Shaping a minibinder against a bacterial HEPN domain protein

A tyrosine at the end of a helix is the landmark of this site on the target, a bacterial HEPN domain-containing protein. Along the same helix, isoleucine and valine side chains form a hydrophobic strip edged mostly by acidic residues, and a loop follows carrying leucine and phenylalanine. The structures and binding outcomes described here are all predictions, with no affinity measurements behind them.

Target sequence, possibly one domain of the protein: MKSGEILKDRGLRFYKNAVELYNREEFDLSAFNLEQASQLLLKYAIWKKLGDFEKTHEISKLLNDYKKLVKDSGKIDEIIKRYEKTIIDLEVAYIESRYLPSTFFKDQIEDMINFVQELIDIIEKK

Starting minibinder, 73 residues: SLAEAVRRAAGGDRDAMREALEEIGRVYEKHYRYRRREYDRNGGRVTPSERAQLAIAIERLAQLRAAFEEDDQ

Modelled complex:
Amino acid sequence: MKSGEILKDRGLRFYKNAVELYNREEFDLSAFNLEQASQLLLKYAIWKKLGDFEKTHEISKLLNDYKKLVKDSGKIDEIIKRYEKTIIDLEVAYIESRYLPSTFFKDQIEDMINFVQELIDIIEKK
Amino acid sequence: SLAEAVRRAAGGDRDAMREALEEIGRVYEKHYRYRRREYDRNGGRVTPSERAQLAIAIERLAQLRAAFEEDDQ
């Protein structure tokens, strides 16, 4: 497996684990896994375009960086707008996983799952 | 506390602690602004989950403020 491809493999495994955790109503752990999946899948998408590794962990910056690399930047803008709340919630999940116990609700996790599925769809179609 | 957690993660390095608190502050403030904006747009008619998330956002900012005050001592 090429080194950048490991990002996709790990991201998809985090996503699968997060869905299982969601089904068990372990929402704080699910949110952490969804944040990790989001980061890794976006880093993979950028690596596919540039052959280089993006160093930021910030999902909003990763999305903006990826937008600059694609022909249909309007679709990326639409996703950013549609998932504004979800992206912020994921960034909170990242920060709090380092320092504090987190509280997330079922509807937040459902939105995060949908967001990560959007990322998977982008990567597999482009 | 948030200050204690950040101090541990930074290994006691005051500059690293300050940077971490500023990053947390940017994220927590962004979260609060979003939740407050949605609350105001709906005239306070939000779901129980949305109301709880606004309360959490306010609490997060209070924790951040306390952490900065503790760091100044």

The binder's first helix meets target Tyr99, its second runs along the strip of target Ile88, Val92 and Ile95, and its third reaches target Phe105. Each round makes replacements in the reference, meaning the best design so far, and is judged against it. Only improvements are carried forward.

Is V6A + K30I favourable or unfavourable for binding? Unfavourable, by prediction. In the binder's first helix, Val6 rests against target Tyr99, which the shorter alanine hardly reaches. In the second helix, Ile30 keeps the contact Lys30 makes with target Ile88 but cannot form its salt bridge to target Glu91. Either loss could be responsible, and new contacts from the third helix apparently fail to compensate.

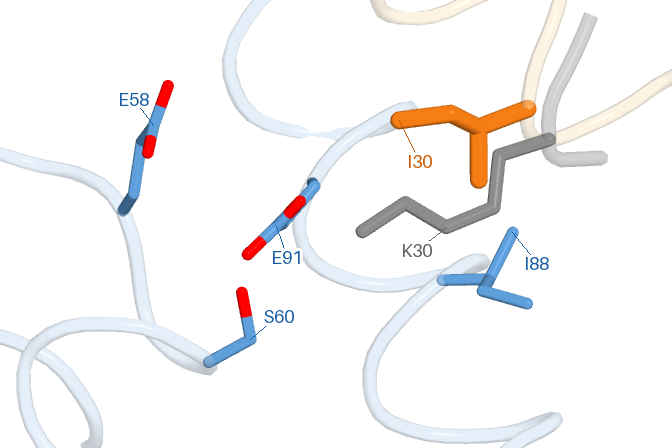
K30I near target Glu58, Ser60, Ile88 and Glu91, with the old side chain gray, the new one orange and target residues blue. The close-ups each come from a single predicted structure, whose polar contacts are dashed; some don't hold up in repeat predictions, and the text doesn't count them.

Does V27Y bring about stronger binding than the reference? No, predicted binding weakens. Val27, in the binder's second helix, nestles among target Glu91, Val92 and Ile95. Tyrosine still touches Glu91 and Ile95 but loses Val92, suggesting that a large ring fits this part of the strip less closely than a compact, branched side chain.

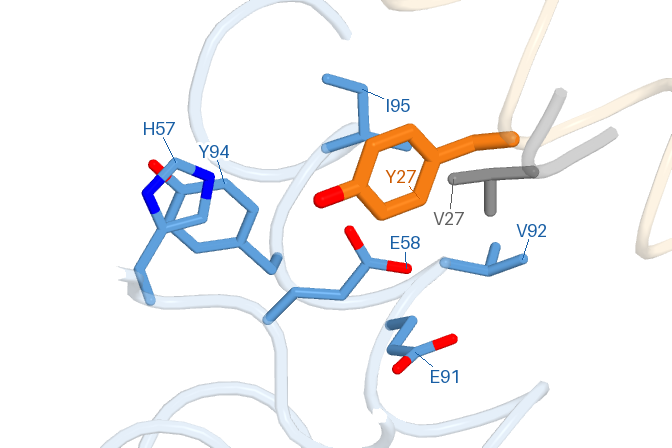
V27Y with target residues including Glu91, Val92 and Ile95.

Is the Y34K variant likely to gain or lose affinity for the target? It is predicted to lose a great deal. Further along the binder's second helix, Tyr34 lies across target Glu84, Lys85 and Ile88. The lysine variant cannot be placed reliably on the target, so its contacts are unknown. Although lysine could in principle pair with Glu84, the ring's broad surface seems to matter more.

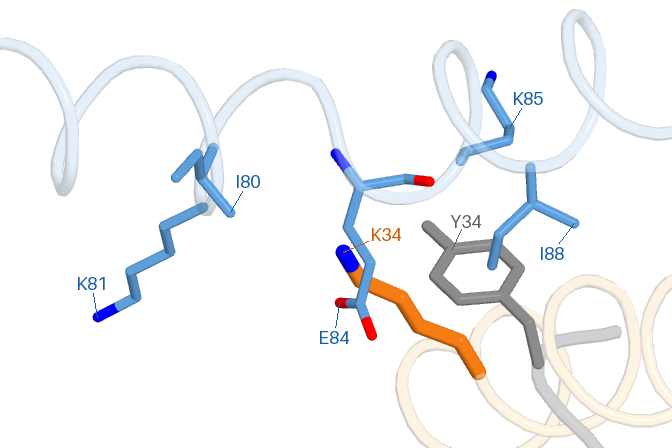
Y34K laid onto the reference pose, near target Glu84, Lys85 and Ile88.

What's the verdict on V6Y + V27K? Strongly unfavourable, with much weaker computed binding. No dependable bound arrangement emerges. Tyrosine adds bulk where binder Val6 meets target Tyr99, while lysine puts a charge where binder Val27 covers target Val92 and Ile95. Crowding and charge burial are both plausible costs, but this round cannot separate them.

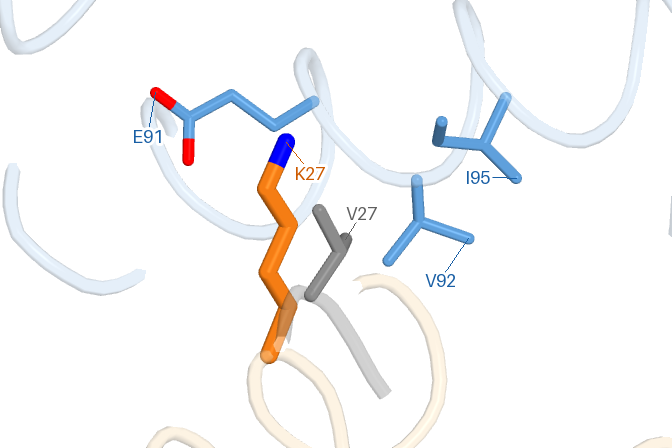
V27K laid onto the reference pose, beside target Glu91, Val92 and Ile95.

Is A5F favourable or unfavourable? Neither; it looks neutral in the prediction, and the reference stays as it is. Ala5 in the binder's first helix touches target Tyr99, and phenylalanine extends that contact to target Leu100. There appears to be room for a ring here, but the added hydrophobic contact brings no evident benefit.

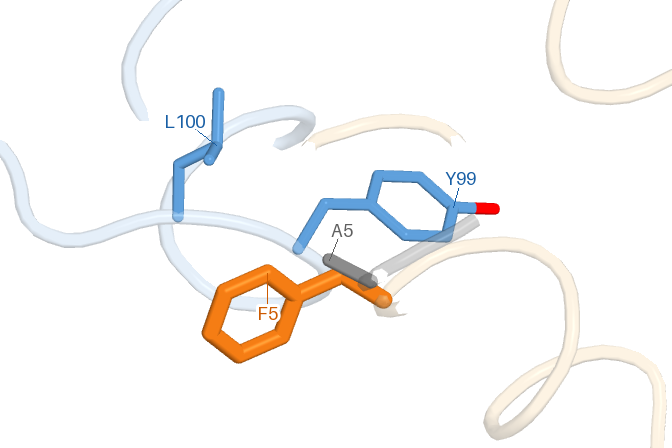
A5F beside target Tyr99 and Leu100.

Does E23Q + I24V strengthen binding? No, modelled binding weakens. In the binder's second helix, Glu23 forms a hydrogen bond with target His57 and leans on target Ile95; neutral glutamine keeps only the Ile95 contact. Binder Val24 still meets target Ile95 and Tyr99, with one carbon fewer than isoleucine. The missing hydrogen bond, thinner packing or both may explain the decline.

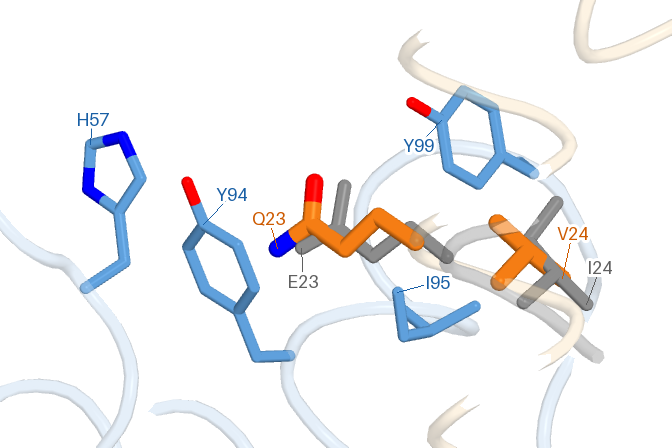
E23Q + I24V with target His57, Tyr94, Ile95 and Tyr99.

Is E23M + I24N likely to gain or lose affinity? It is expected to lose affinity. Binder Met23 gives up target His57 and Ile95 and settles against target Tyr94. Binder Asn24 keeps target Ile95 but loses Tyr99, and brings a polar amide to a hydrophobic spot. Both rounds at these positions remove the His57 hydrogen bond and alter Ile24, so the blame cannot be divided.

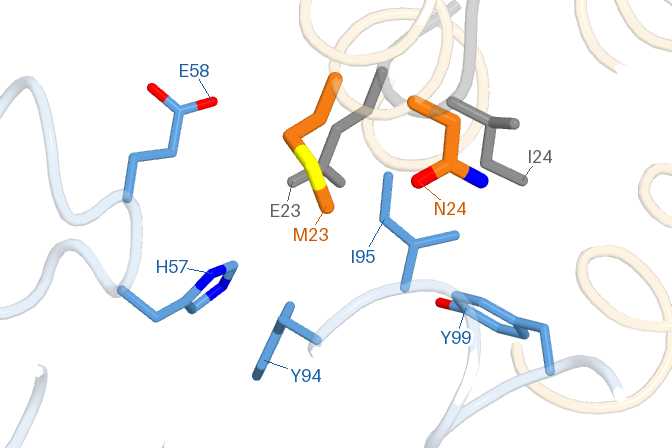
E23M + I24N with target His57, Glu58, Tyr94, Ile95 and Tyr99.

What's the verdict on V27R? Very unfavourable: predicted binding is far weaker. Binder Val27 sits against target Glu91, Val92 and Ile95, whereas the arginine variant has no trustworthy placement. The nearby acid might look like a partner for arginine, but a long, charged side chain probably fits poorly over the hydrophobic residues beside it.

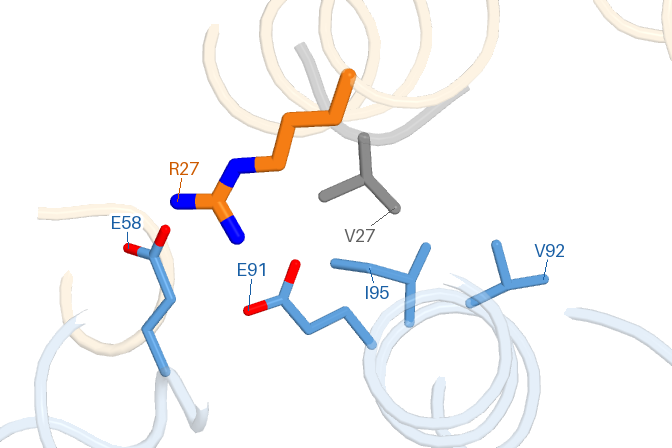
V27R laid onto the reference pose, near target Glu58, Glu91, Val92 and Ile95.

Is R60F favourable or unfavourable for binding? It is computed to be unfavourable. Arg60, in the binder's third helix, forms a salt bridge with target Glu96. Phenylalanine exchanges this for hydrophobic contact with target Leu100. That seems a poor trade, perhaps because it takes a positive partner away from an acid at the interface.

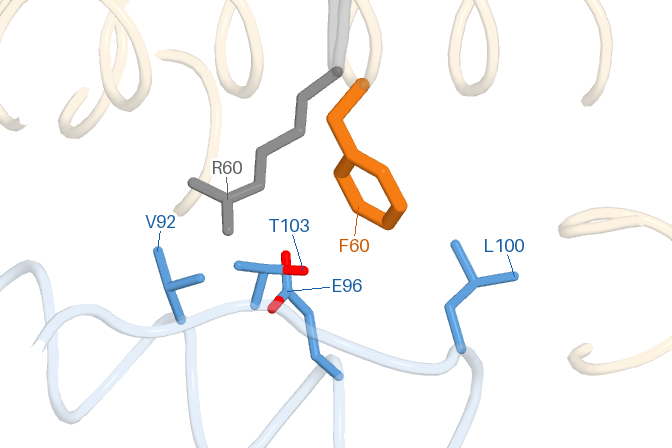
R60F among target Val92, Glu96, Leu100 and Thr103.

Does G25A bring about stronger binding than the reference? Yes, stronger binding is predicted, and Ala25 is carried forward. Neither glycine nor alanine at this second-helix position contacts the target consistently, although binder Tyr28 now touches target Ile95. Direct contacts therefore explain little. Alanine favours a helix more than flexible glycine does, so it may steady the segment that lies along the strip.

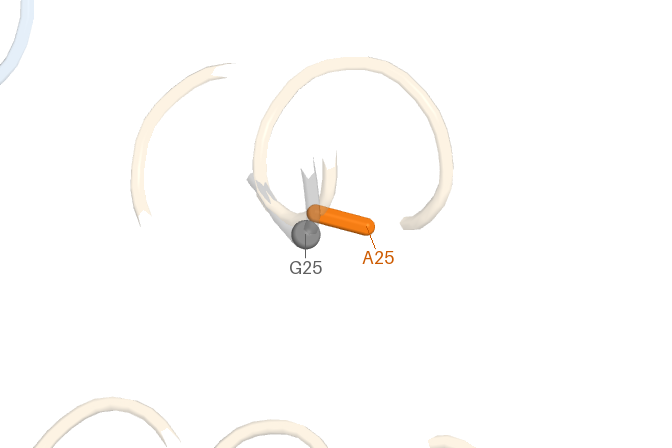
G25A, with no target residue close enough to be drawn.

Is the R8E variant likely to gain or lose affinity? A loss is predicted against the new reference. Position 8, in the binder's first helix, has no lasting target contact before or after, though binder Tyr28 slips off target Ile95. The cause is unclear; reversing the charge might disturb the binder's own helices or reduce longer-range attraction to an acidic site.

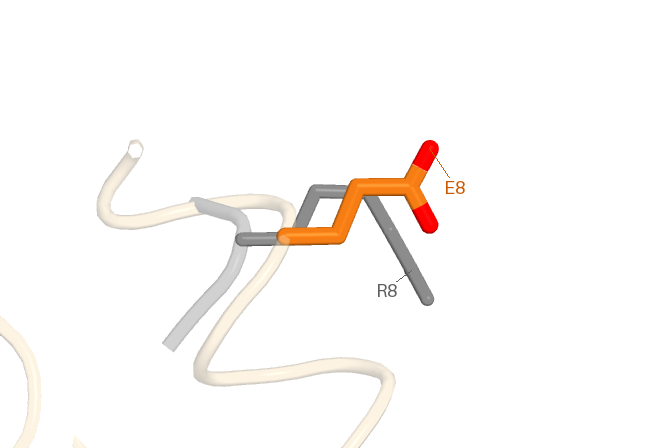
R8E, with no target residue within drawing distance.

What's the verdict on Q53Y? Unfavourable, with weaker modelled binding. Gln53, in the binder's third helix, lies against target Phe105 and Gln108 and forms a hydrogen bond with the latter. Tyrosine preserves the packing without that bond, and binder Ser49 also loses its hydrogen bond to target Asp107. This patch appears to reward a well-placed amide over aromatic bulk.

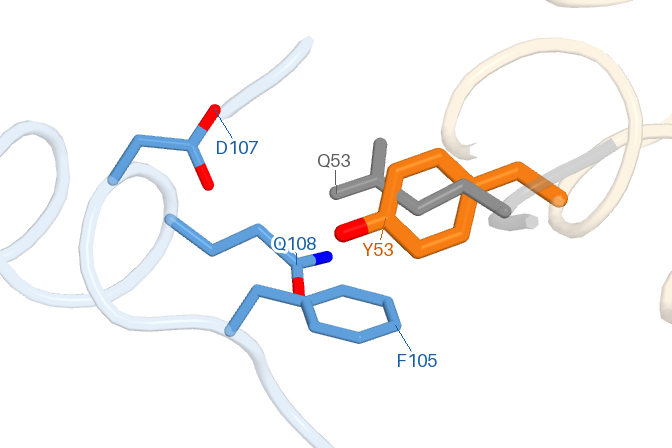
Q53Y beside target Phe105, Asp107 and Gln108.

Is V27M + A52F favourable or unfavourable? Strongly unfavourable, according to the prediction. Binder Met27 reaches target Glu58 but, like tyrosine before it, loses target Val92. In the binder's third helix, Phe52 adds target Thr103 to alanine's contact with Phe105. Meanwhile binder Ala9, Glu23 and Lys30 lose packing against target Tyr99, Ile95 and Ile88, respectively. The larger side chains may together nudge the binder out of its close fit.

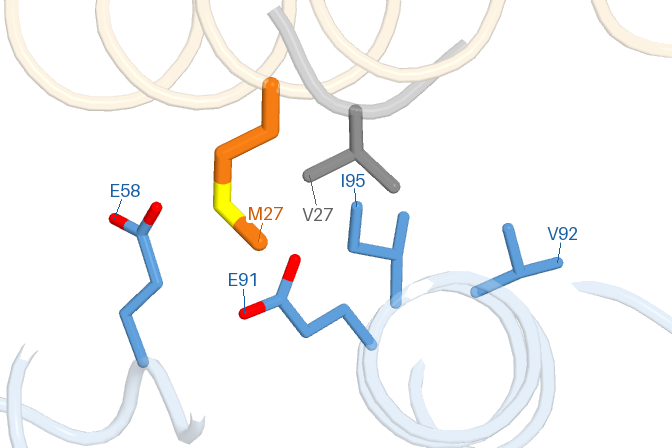
V27M with target Glu58, Glu91, Val92 and Ile95.

Does Y34E strengthen binding? No, predicted binding weakens sharply. Binder Glu34 still touches target Ile88, but it loses the ring's packing against target Glu84 and Lys85 and sets a negative charge beside Glu84. Repulsion probably contributes. Since lysine also fares badly here, however, loss of the aromatic surface is the likelier common cause.

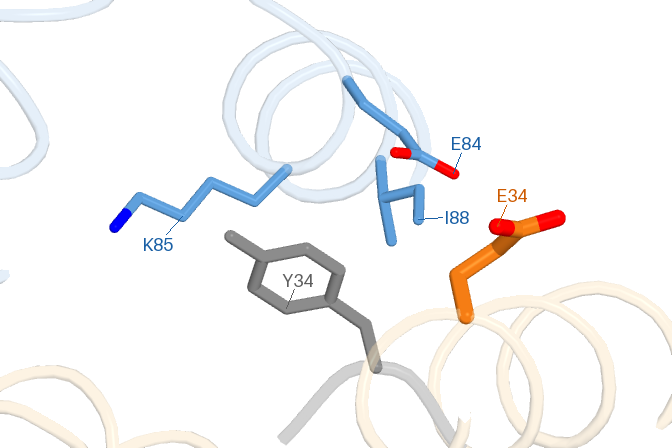
Y34E beside target Glu84, Lys85 and Ile88.

Is the H31R variant likely to gain or lose affinity? It is predicted to gain, and Arg31 joins Ala25 in the reference. In the binder's second helix, His31 covers target Ile88 and Val92. Arginine keeps both contacts and adds a salt bridge to target Asp89, although binder Arg60 loses its bridge to target Glu96. Arginine plausibly suits this spot because its carbon chain can lie on the strip while its charged tip reaches the acidic border.

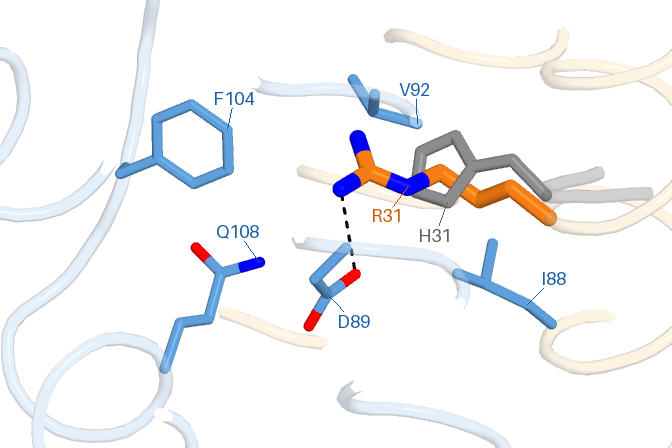
H31R with target Ile88, Asp89, Val92, Phe104 and Gln108.

What's the verdict on A5V + Q53G? Unfavourable: computed binding falls. Binder Val5 makes fuller contact with target Tyr99, which Ala5 only grazes in this reference. Glycine, however, removes binder Gln53's packing against target Phe105 and Gln108, along with its hydrogen bonds to Gln108 and the target's Thr103 backbone. Glycine may also loosen the third helix, making it the likelier culprit, though neither replacement is tested alone.

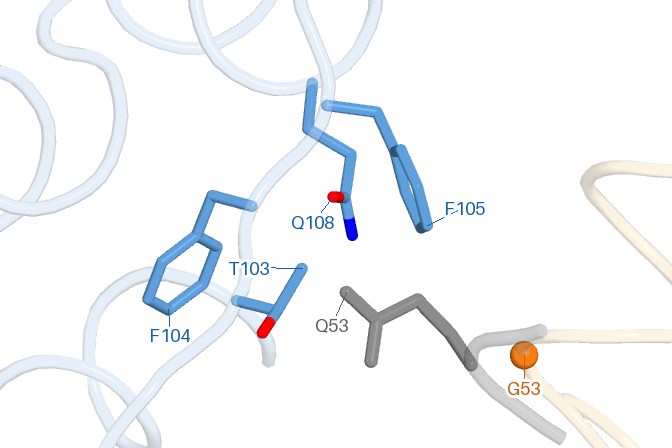
Q53G near target Thr103, Phe104, Phe105 and Gln108.

Is Y28L + K30R favourable or unfavourable for binding? Favourable in the prediction, so both second-helix replacements are kept. Binder Leu28 stays on target Val92 while giving up tyrosine's contact with target Leu100 and its hydrogen bond to target Glu96. Binder Arg30, like lysine, rests on target Ile88 and pairs with target Glu91. Nearby, binder Arg31 switches from target Asp89 to Glu96, and binder Arg60 regains its bridge to that same acid. The smaller leucine may open access to Glu96, but the credit belongs to the pair.

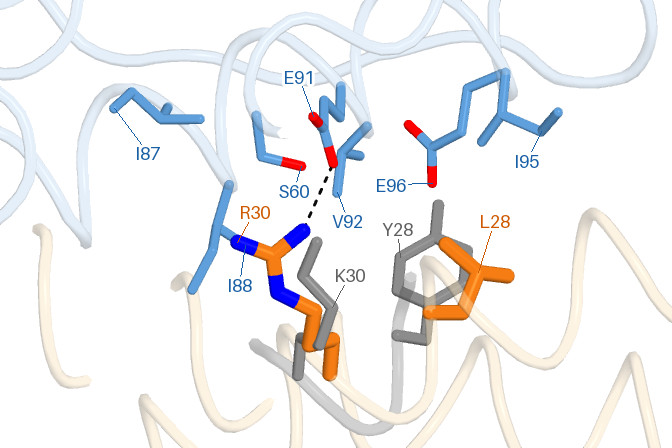
Y28L + K30R with target residues including Ile88, Glu91, Val92 and Glu96.

Does A5W + R60V bring about stronger binding than the reference? No, binding is predicted to be far weaker. The variant's position on the target is too uncertain to assign contacts. Valine cannot reproduce binder Arg60's salt bridge to target Glu96 or its hydrogen bond to the target's Pro101 backbone, and tryptophan might crowd target Tyr99 where binder Ala5 fits. The earlier A5F and R60F rounds point toward the lost arginine without clearing tryptophan.

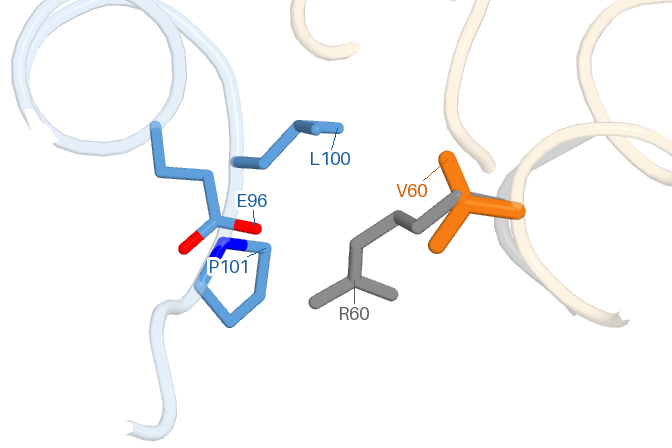
R60V laid onto the reference pose, beside target Glu96, Leu100 and Pro101.

Which design comes out best overall? It carries G25A + Y28L + K30R + H31R, has a confidently modelled interface, and is predicted to bind far better than the starting design.

Its sequence: SLAEAVRRAAGGDRDAMREALEEIARVLERRYRYRRREYDRNGGRVTPSERAQLAIAIERLAQLRAAFEEDDQ

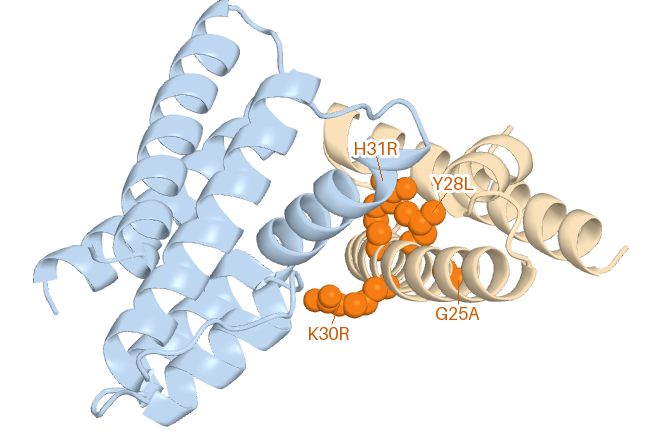
The whole final complex, with the target pale blue, the binder pale orange and the side chains that differ from the start as orange spheres.

What does this target want from a binder? The predictions favour a second helix fitted closely to target Ile88, Val92 and Ile95. On the binder, that means a compact valine at 27, an aromatic tyrosine at 34, aliphatic side chains at 24 and 28, and helix-friendly alanine at 25. Around this core, they favour binder arginines at 30, 31 and 60 to meet target Glu91 and Glu96, with binder Glu23 and Gln53 forming hydrogen bonds to target His57 and Gln108. Modest hydrophobic side chains at binder positions 5 and 6 appear sufficient to cover target Tyr99.

The predictions disfavour bulk or positive charge at binder position 27, either charge in place of Tyr34, glutamate at 8, and trading a salt bridge or hydrogen bond for hydrophobic contact alone.